Scientist: A phenylalanine stands out from a loop of our target, a TfuA-related McrA-glycine thioamidation protein from Methanomicrobia, and a 94-residue minibinder gathers around its ring.

The target is: MPERKVVVFLGPSLDTESAKNLLDADYRPPASRGDIFKAVQEGAGIIGLIDGVFFQACAIAHREILYALEEGVKVIGASSMGALRASELDLYGMEGVGRIYELYKSGVLVSDDEVALLFDPYTFRPLSEPLVNIRYNLELAEEKGIITKEVEEKILKVAKSLYYPERDYEIILSNAEEELNVDLKQLKKFLREERRDLKREDAIAALKRMKEIVEGDEKA

The starting binder is: MSKFEEAVDIMLRGTDDGDEEVRELLKVALEALKDKESGKETIEKVRDLVKKINGNEDIQDLFDQVENLGDLYELLAILAVTGSLDELIDYFPQ

Predicted structure:
């Protein structure tokens, strides 16, 4: 029996080497307009939408995802563009995976600014820190008692005030220390030693979910 | 060097022997950023150069839709990777 073709659009959320160790798939750069149509026309049975282009003129259109779903393609979204699209289209059959998807679905996250980041277009190495990761790490620090809720909220406001390509923990914390007149030494240590990458974690969860679907098909 | 300036420098280095039009657009953007011009001024300089070097109205319209440096970054990144201004429209079928 021929196996389903799996196409995954991936860039800065998870390195391709780690992705290949989790799932045998056709890994392509962040999705841009027309890419989902092309994948369906090439016979994809499973499409993983992780990373995508956000510039509206170049971004995938919602109708591409709806077309894939009508053709019987399983479309999984997580982490970045995929999480946002899944929160908008899960009622039409798209499957969202991970915490970022749940946060968009619940309305805690609204803007694509949360997942936007600057990265090297050749290697996909992140050059800025996505707001959703900053939010997550500040929440973890507050839960551990490293910062108060008040300090957490004020640091997050500093992060939001920066245009997304310029977001960087050193800049954010320096501005926050100056503005709040607080010592953030313990937070800096936490971020250096224990920071989490939520976009990466969700991408991994999505690949594992896609592997489950592939394995379920093989048993059918 | 700002993060955006760093990113454009990476793109330019990646096109070392690439298409001269692509390199010229990246150089204009990089120079404007180094001169600390506003995002709006940087975008306009890139748009103006596109109009001078490329007569395709669809390509010109694509750059006219850029509203901020993030939009500009994504479009320049795609251009740097594809390596051709003329092929940019083929990269985004309608």

Colleague: That ring is the target's Phe55. All the structures and outcomes here are computed from predicted interfaces, not measured. Each step alters the best binder so far, the working design.

Scientist: We begin with Gly14Tyr and Val66Leu. The binder's Gly14 grazes the target's Tyr122, and Val66 rests against Phe55. Is this variant predicted to bind more tightly?

Colleague: No, predicted binding is weaker. Both new side chains touch those same partners, but the binder loses hydrogen bonds from Met11's backbone to Tyr122 and from Lys3 to the target's Leu127 backbone. Crowding may be responsible, though neither substitution is isolated.

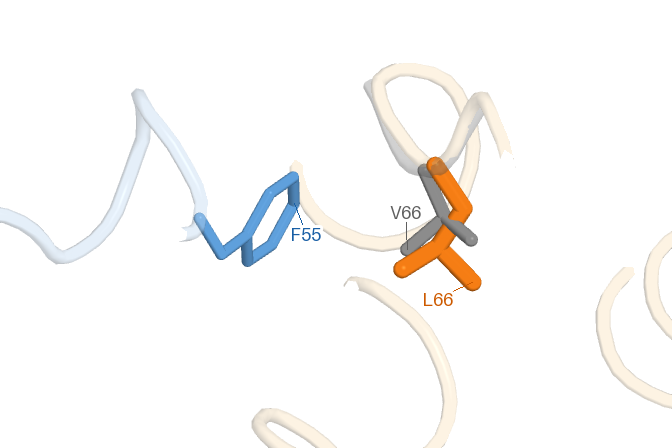
Val66Leu beside Phe55, with the old side chain gray, the new one orange and target residues blue. Dashes in these pictures mark polar contacts in a single prediction; the discussion ignores those that don't recur across predictions.

Scientist: Ser2Asn changes a loop residue that just brushes the target's Glu166. Which way does binding move?

Colleague: Neither way, in the prediction. Asparagine stays equally peripheral, which probably explains it.

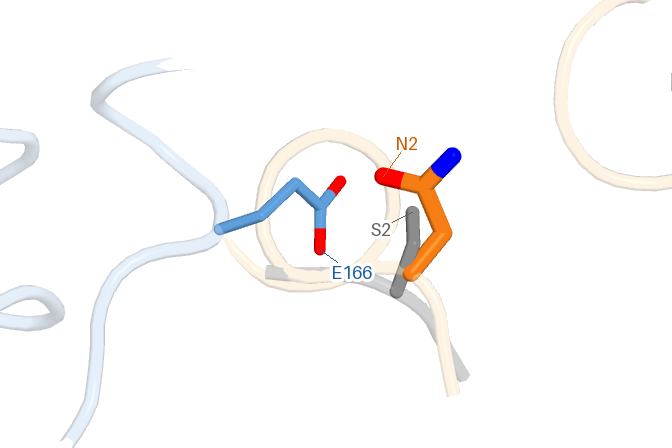
Ser2Asn near the target's Glu166.

Scientist: What is the verdict on Met11Leu with Asn68Tyr? Met11 also touches the target's Pro121, and Asn68 hydrogen-bonds to the target's Tyr163.

Colleague: Neutral; computed binding is flat. Leu11 preserves methionine's contacts, while Tyr68 gives up the hydrogen bond, suggesting that bond is dispensable. The starting binder remains the working design.

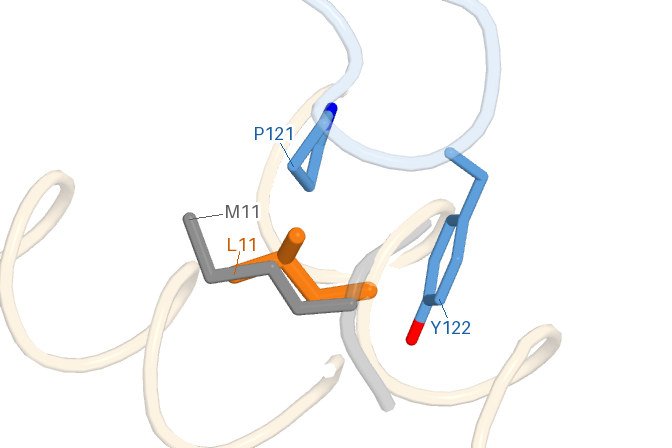
Met11Leu beside the target's Pro121 and Tyr122.

Scientist: Next come Ile10Val and Val66Phe. Ile10 reaches the target's Asp120, Tyr122 and Leu127, while Val66 meets Phe55. Does this variant bind less well?

Colleague: Yes, far less well in the model. Val10 retains only Asp120, and Phe66 still meets Phe55. Lost packing at 10 or excess bulk at 66 could each contribute.

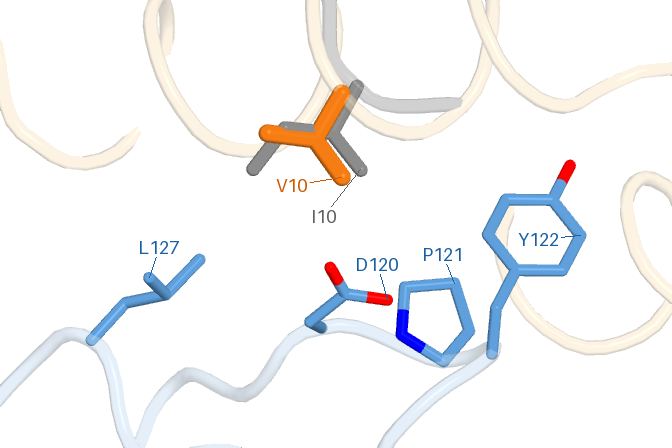
Ile10Val among the target's Asp120, Pro121, Tyr122 and Leu127.

Scientist: Gln65 lies against the target's Phe55 and Ala57, and Asn68 bonds to Tyr163. Could Gln65Ile with Asn68Trp boost binding?

Colleague: No, the prediction is a steep drop. The variant cannot be placed reliably on the target, so its contacts offer no explanation.

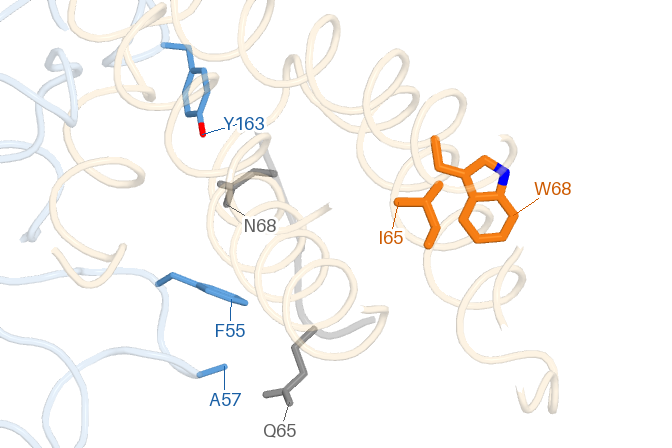
Gln65Ile and Asn68Trp laid onto the working design's pose, near the target's Phe55, Ala57 and Tyr163.

Scientist: Lys3 bonds to the Leu127 backbone and touches the target's Glu166 and Asp168. Does Lys3Arg tighten or loosen the modelled complex?

Colleague: Neither. Arginine keeps the hydrogen bond and forms a salt bridge with Asp168, but one long, positive side chain seems as good as the other. Lysine stays.

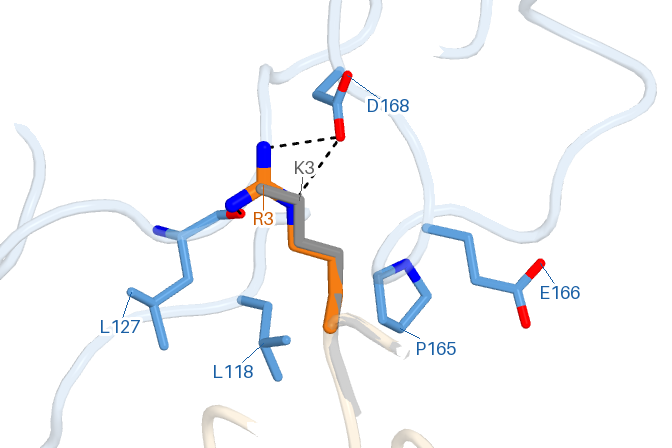
Lys3Arg near the target's Leu127, Glu166 and Asp168.

Scientist: Take Gly14Lys alone, where glycine only skims the target's Tyr122. Is binding tighter?

Colleague: No, it is predicted to be weaker. Lys14 leans on Tyr122, but the Met11 and Lys3 hydrogen bonds vanish, as they did with Tyr14, and Ile10 leaves Leu127. Glycine probably leaves room for the binder's first helix to settle close.

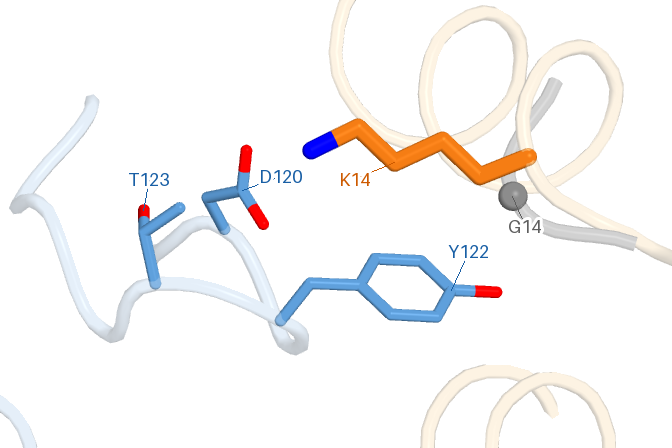
Gly14Lys beside the target's Asp120, Tyr122 and Thr123.

Scientist: Consider Leu62Asn with Glu74Lys. Leu62 lightly touches the target's Phe55, Ala57 and Cys58. Glu74 nestles against the target's Val53, Phe54 and Phe55, bonding to both phenylalanines' backbones. In which direction does binding go?

Colleague: Sharply downward, by the prediction. Lys74 makes neither hydrogen bond, Asn62 only grazes Phe55, and the binder's Gln65 and Val66 leave that ring. A carboxylate can accept bonds from backbone NH groups and lysine cannot, so I suspect position 74, though Asn62 may contribute.

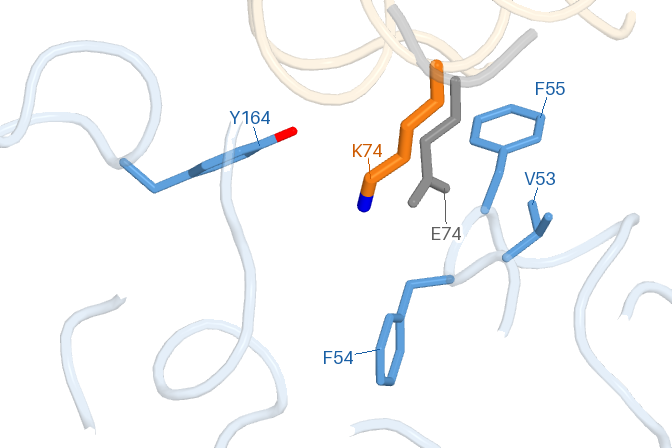
Glu74Lys at the target's Val53, Phe54 and Phe55.

Scientist: How would you judge Met11Phe with Gly14Leu? Met11 touches Pro121 and bonds to Tyr122, which Gly14 skirts.

Colleague: Very unfavourable; modelled binding falls heavily. Both new residues meet Pro121, and Leu14 meets Tyr122, but that tyrosine loses its backbone bond from position 11 and its contact with Ile10. Added bulk again seems to disrupt the fit.

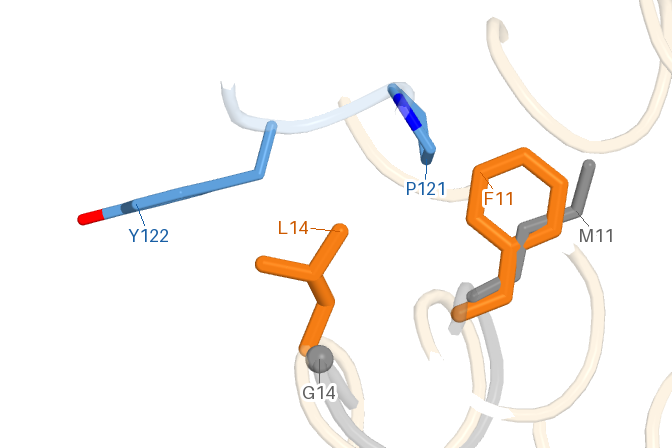
Met11Phe and Gly14Leu against the target's Pro121 and Tyr122.

Scientist: Now Phe4Tyr with Glu74Leu. Phe4 sits on the target's Pro165, and Glu74 holds the Phe54 and Phe55 backbones. Does the variant bind less well?

Colleague: Yes, much less well, as computed. Tyr4 adds contact with the target's Leu118, but Leu74 only touches Phe55 and cannot hydrogen-bond through its side chain. Both replacements of Glu74 lose those bonds, which points to their importance, although neither comes alone.

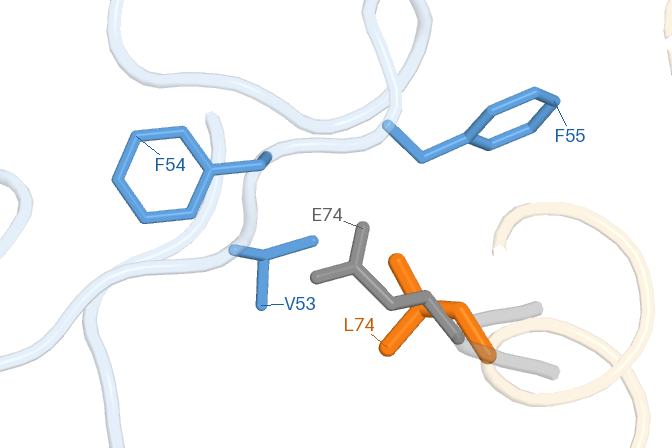
Glu74Leu beside the target's Val53, Phe54 and Phe55.

Scientist: Could Phe4Met with Leu69Glu boost binding? Phe4 rests on Pro165, and Leu69 hardly reaches the target's Tyr163.

Colleague: Yes, a boost is predicted, and this pair enters the working design. Glu69 lies against Tyr163, while Met4 leaves Pro165 and only brushes Leu118 and Glu166. Better contact at 69 or less bulk at 4 might help, but the credit cannot be divided.

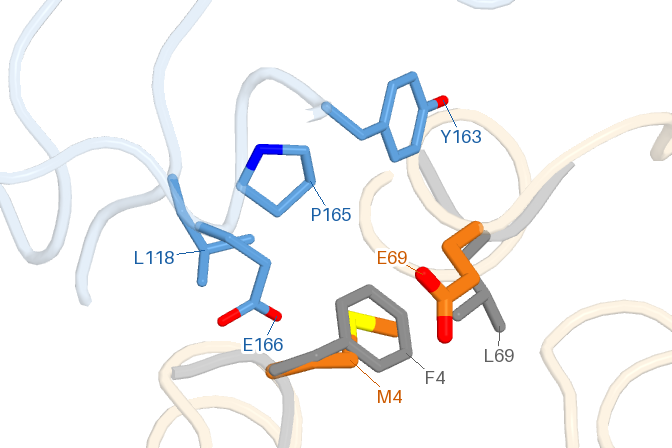
Phe4Met and Leu69Glu near the target's Leu118, Tyr163, Pro165 and Glu166.

Scientist: Met11Leu returns with Gly70Leu. Met11 contacts Pro121 and Tyr122, and Gly70's backbone bonds to Tyr163. Does the modelled complex tighten or loosen?

Colleague: It loosens greatly, and the binder shifts. Leu70 meets the target's Tyr164, but Tyr163 loses its bonds to positions 68 and 70. Leu11 loses its Tyr122 bond, and Lys3 its salt bridge to Asp168. Since Leu11 appeared tolerable earlier, the likelier cause is too little room at 70.

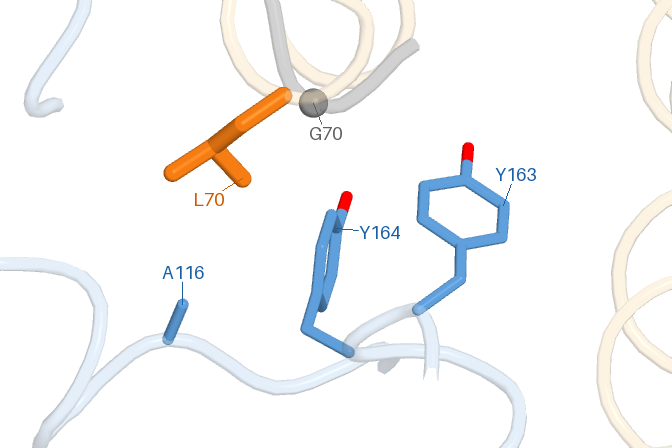
Gly70Leu near the target's Ala116, Tyr163 and Tyr164.

Scientist: What about Lys3Tyr with Gly14Ile? Lys3 bonds to Leu127 and pairs with Asp168, while Gly14 borders Tyr122. Is binding tighter?

Colleague: No, it is expected to be far weaker. Tyr3 hydrogen-bonds to both partners but cannot form the salt bridge. Ile14 presses on Tyr122, Ile10 loses Tyr122 and Leu127, and Met11's bond goes again. The binder's Glu69 also nears the like-charged Glu166. Crowding at 14 fits the pattern, though the lost charge may matter too.

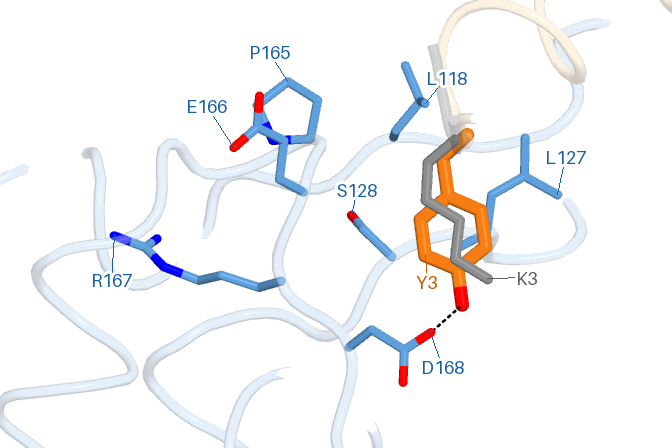
Lys3Tyr near the target's Leu127, Ser128 and Asp168.

Scientist: Glu69 lies against Tyr163, and Ala80 just reaches Tyr122. Which way do Glu69Lys and Ala80Leu send binding?

Colleague: Predicted binding goes down a long way. Lys69 makes only glancing contact with Tyr163. Leu80 meets Tyr122, but the Met11 and Lys3 hydrogen bonds disappear. This resembles the crowding from position 14, although the charge reversal could share responsibility.

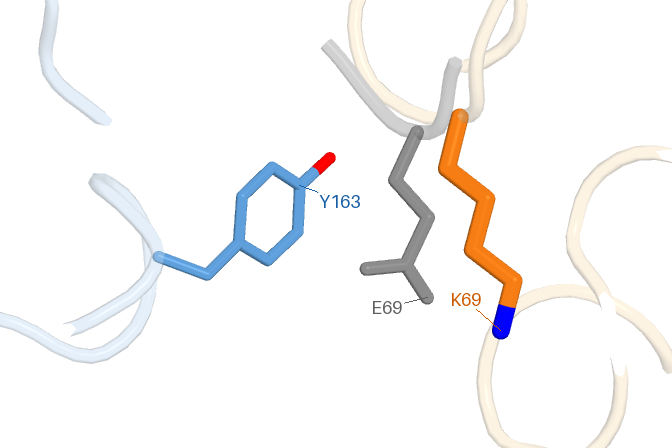
Glu69Lys beside the target's Tyr163.

Scientist: Tyr73 touches the target's Leu118 and bonds to its Phe119 backbone, and Leu75 contacts Phe55. What is your verdict on Tyr73Lys with Leu75Lys?

Colleague: Strongly unfavourable in the prediction, with no dependable placement of the binder. New contacts cannot be read, but two positive charges would plausibly suit these nonpolar surfaces poorly.

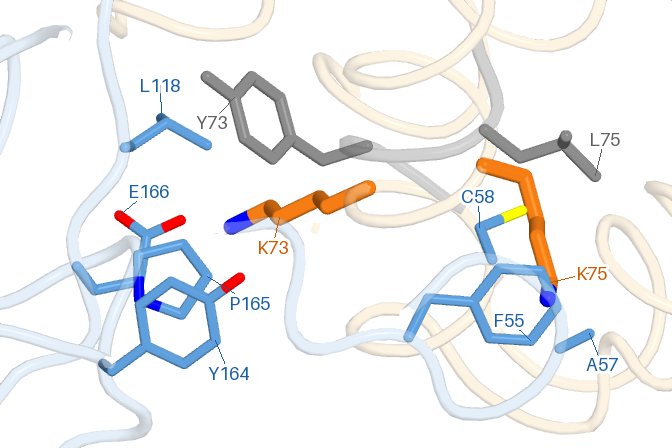
Tyr73Lys and Leu75Lys laid onto the working design's pose, near the target's Phe55, Leu118 and Tyr164.

Scientist: Tyr91, in the binder's sixth helix, grazes the target's Arg33. Does the Tyr91Lys variant bind less well?

Colleague: No, it is predicted to bind better, so Lys91 joins the working design. It bonds to Arg33's backbone and forms a salt bridge with the target's Asp35, while the binder's Phe92 gains contact with Arg33. Lysine's reach and charge probably suit this polar edge.

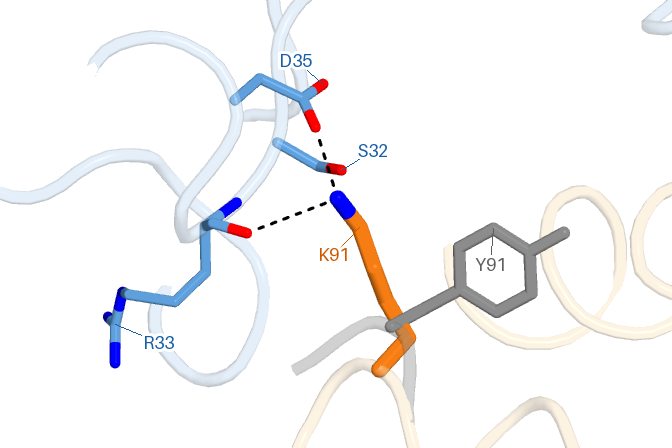
Tyr91Lys near the target's Ser32, Arg33 and Asp35.

Scientist: Could Asn68Asp with Phe92Tyr raise binding? Asn68 bonds to Tyr163, and Phe92 touches the target's Ser32, Arg33 and Cys58.

Colleague: No, computed binding stays level, and neither is kept. Asp68 retains its bond, and Tyr92 preserves the ring contacts while adding a hydrogen bond to Ser32. That bond may merely replace one to water.

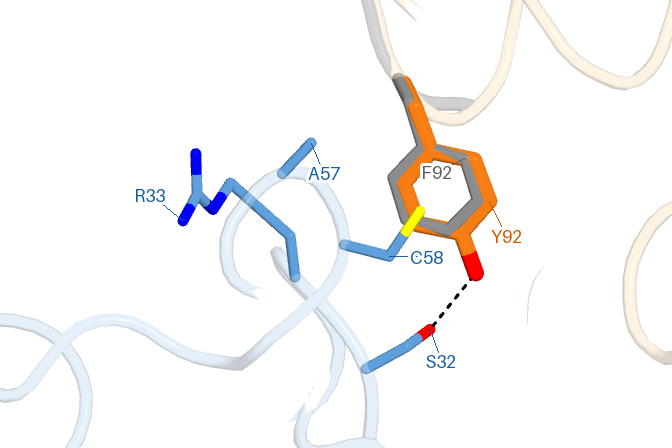
Phe92Tyr among the target's Ser32, Arg33, Ala57 and Cys58.

Scientist: In this working design, Lys3 pairs with the target's Asp168. Does Lys3Arg tighten or loosen the complex here?

Colleague: Neither; the modelled binding is essentially unchanged. Arginine keeps the salt bridge and adds a bond to Leu127's backbone, yet the two residues again appear interchangeable.

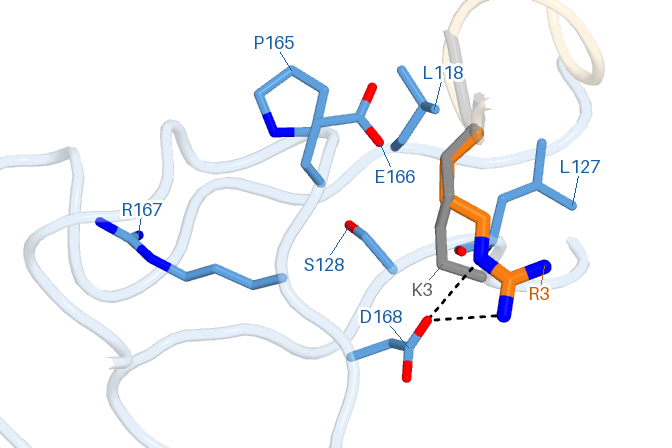
Lys3Arg near the target's Leu127 and Asp168.

Scientist: Which design comes out best overall?

Colleague: The one carrying Phe4Met, Leu69Glu and Tyr91Lys. It is predicted to bind better than the start, with a confidently modelled interface.

Its sequence is: MSKMEEAVDIMLRGTDDGDEEVRELLKVALEALKDKESGKETIEKVRDLVKKINGNEDIQDLFDQVENEGDLYELLAILAVTGSLDELIDKFPQ

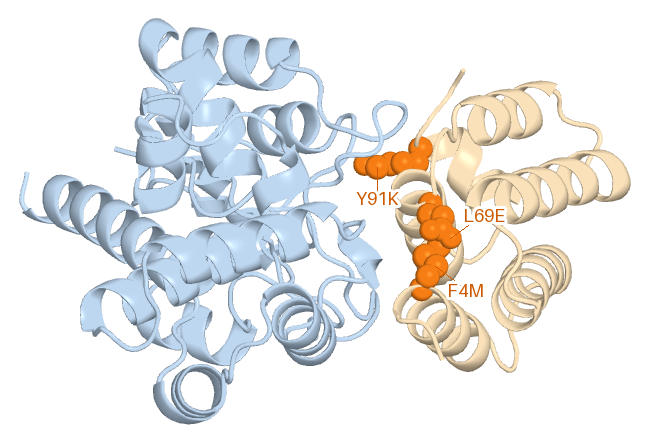
The whole final complex, with the target pale blue, the binder pale orange and side chains that differ from the start as orange spheres.

Scientist: So what does this target want from a binder?

Colleague: The predictions favor keeping the binder's fifth helix central, with Glu74 accepting hydrogen bonds from the target's Phe54 and Phe55 backbones, Tyr73 against Leu118 and Phe119, and Leu75 joining Gln65 and Val66 around Phe55. The binder's Ile10 and Met11 supply nonpolar contact along the target's loop from Asp120 to Leu127.

At the edges, they favor lysine at binder position 91 for the target's Asp35, lysine or arginine at 3 for Asp168, and an aromatic ring at 92. Met4 and Glu69 are favored as a pair.

They argue against enlarging Gly14 and, from paired substitutions only, against bulk at 70 or 80, lysines at 73 and 75, or losing the carboxylate at 74. Around the target's Tyr122 especially, leaving room appears to matter more than adding contact.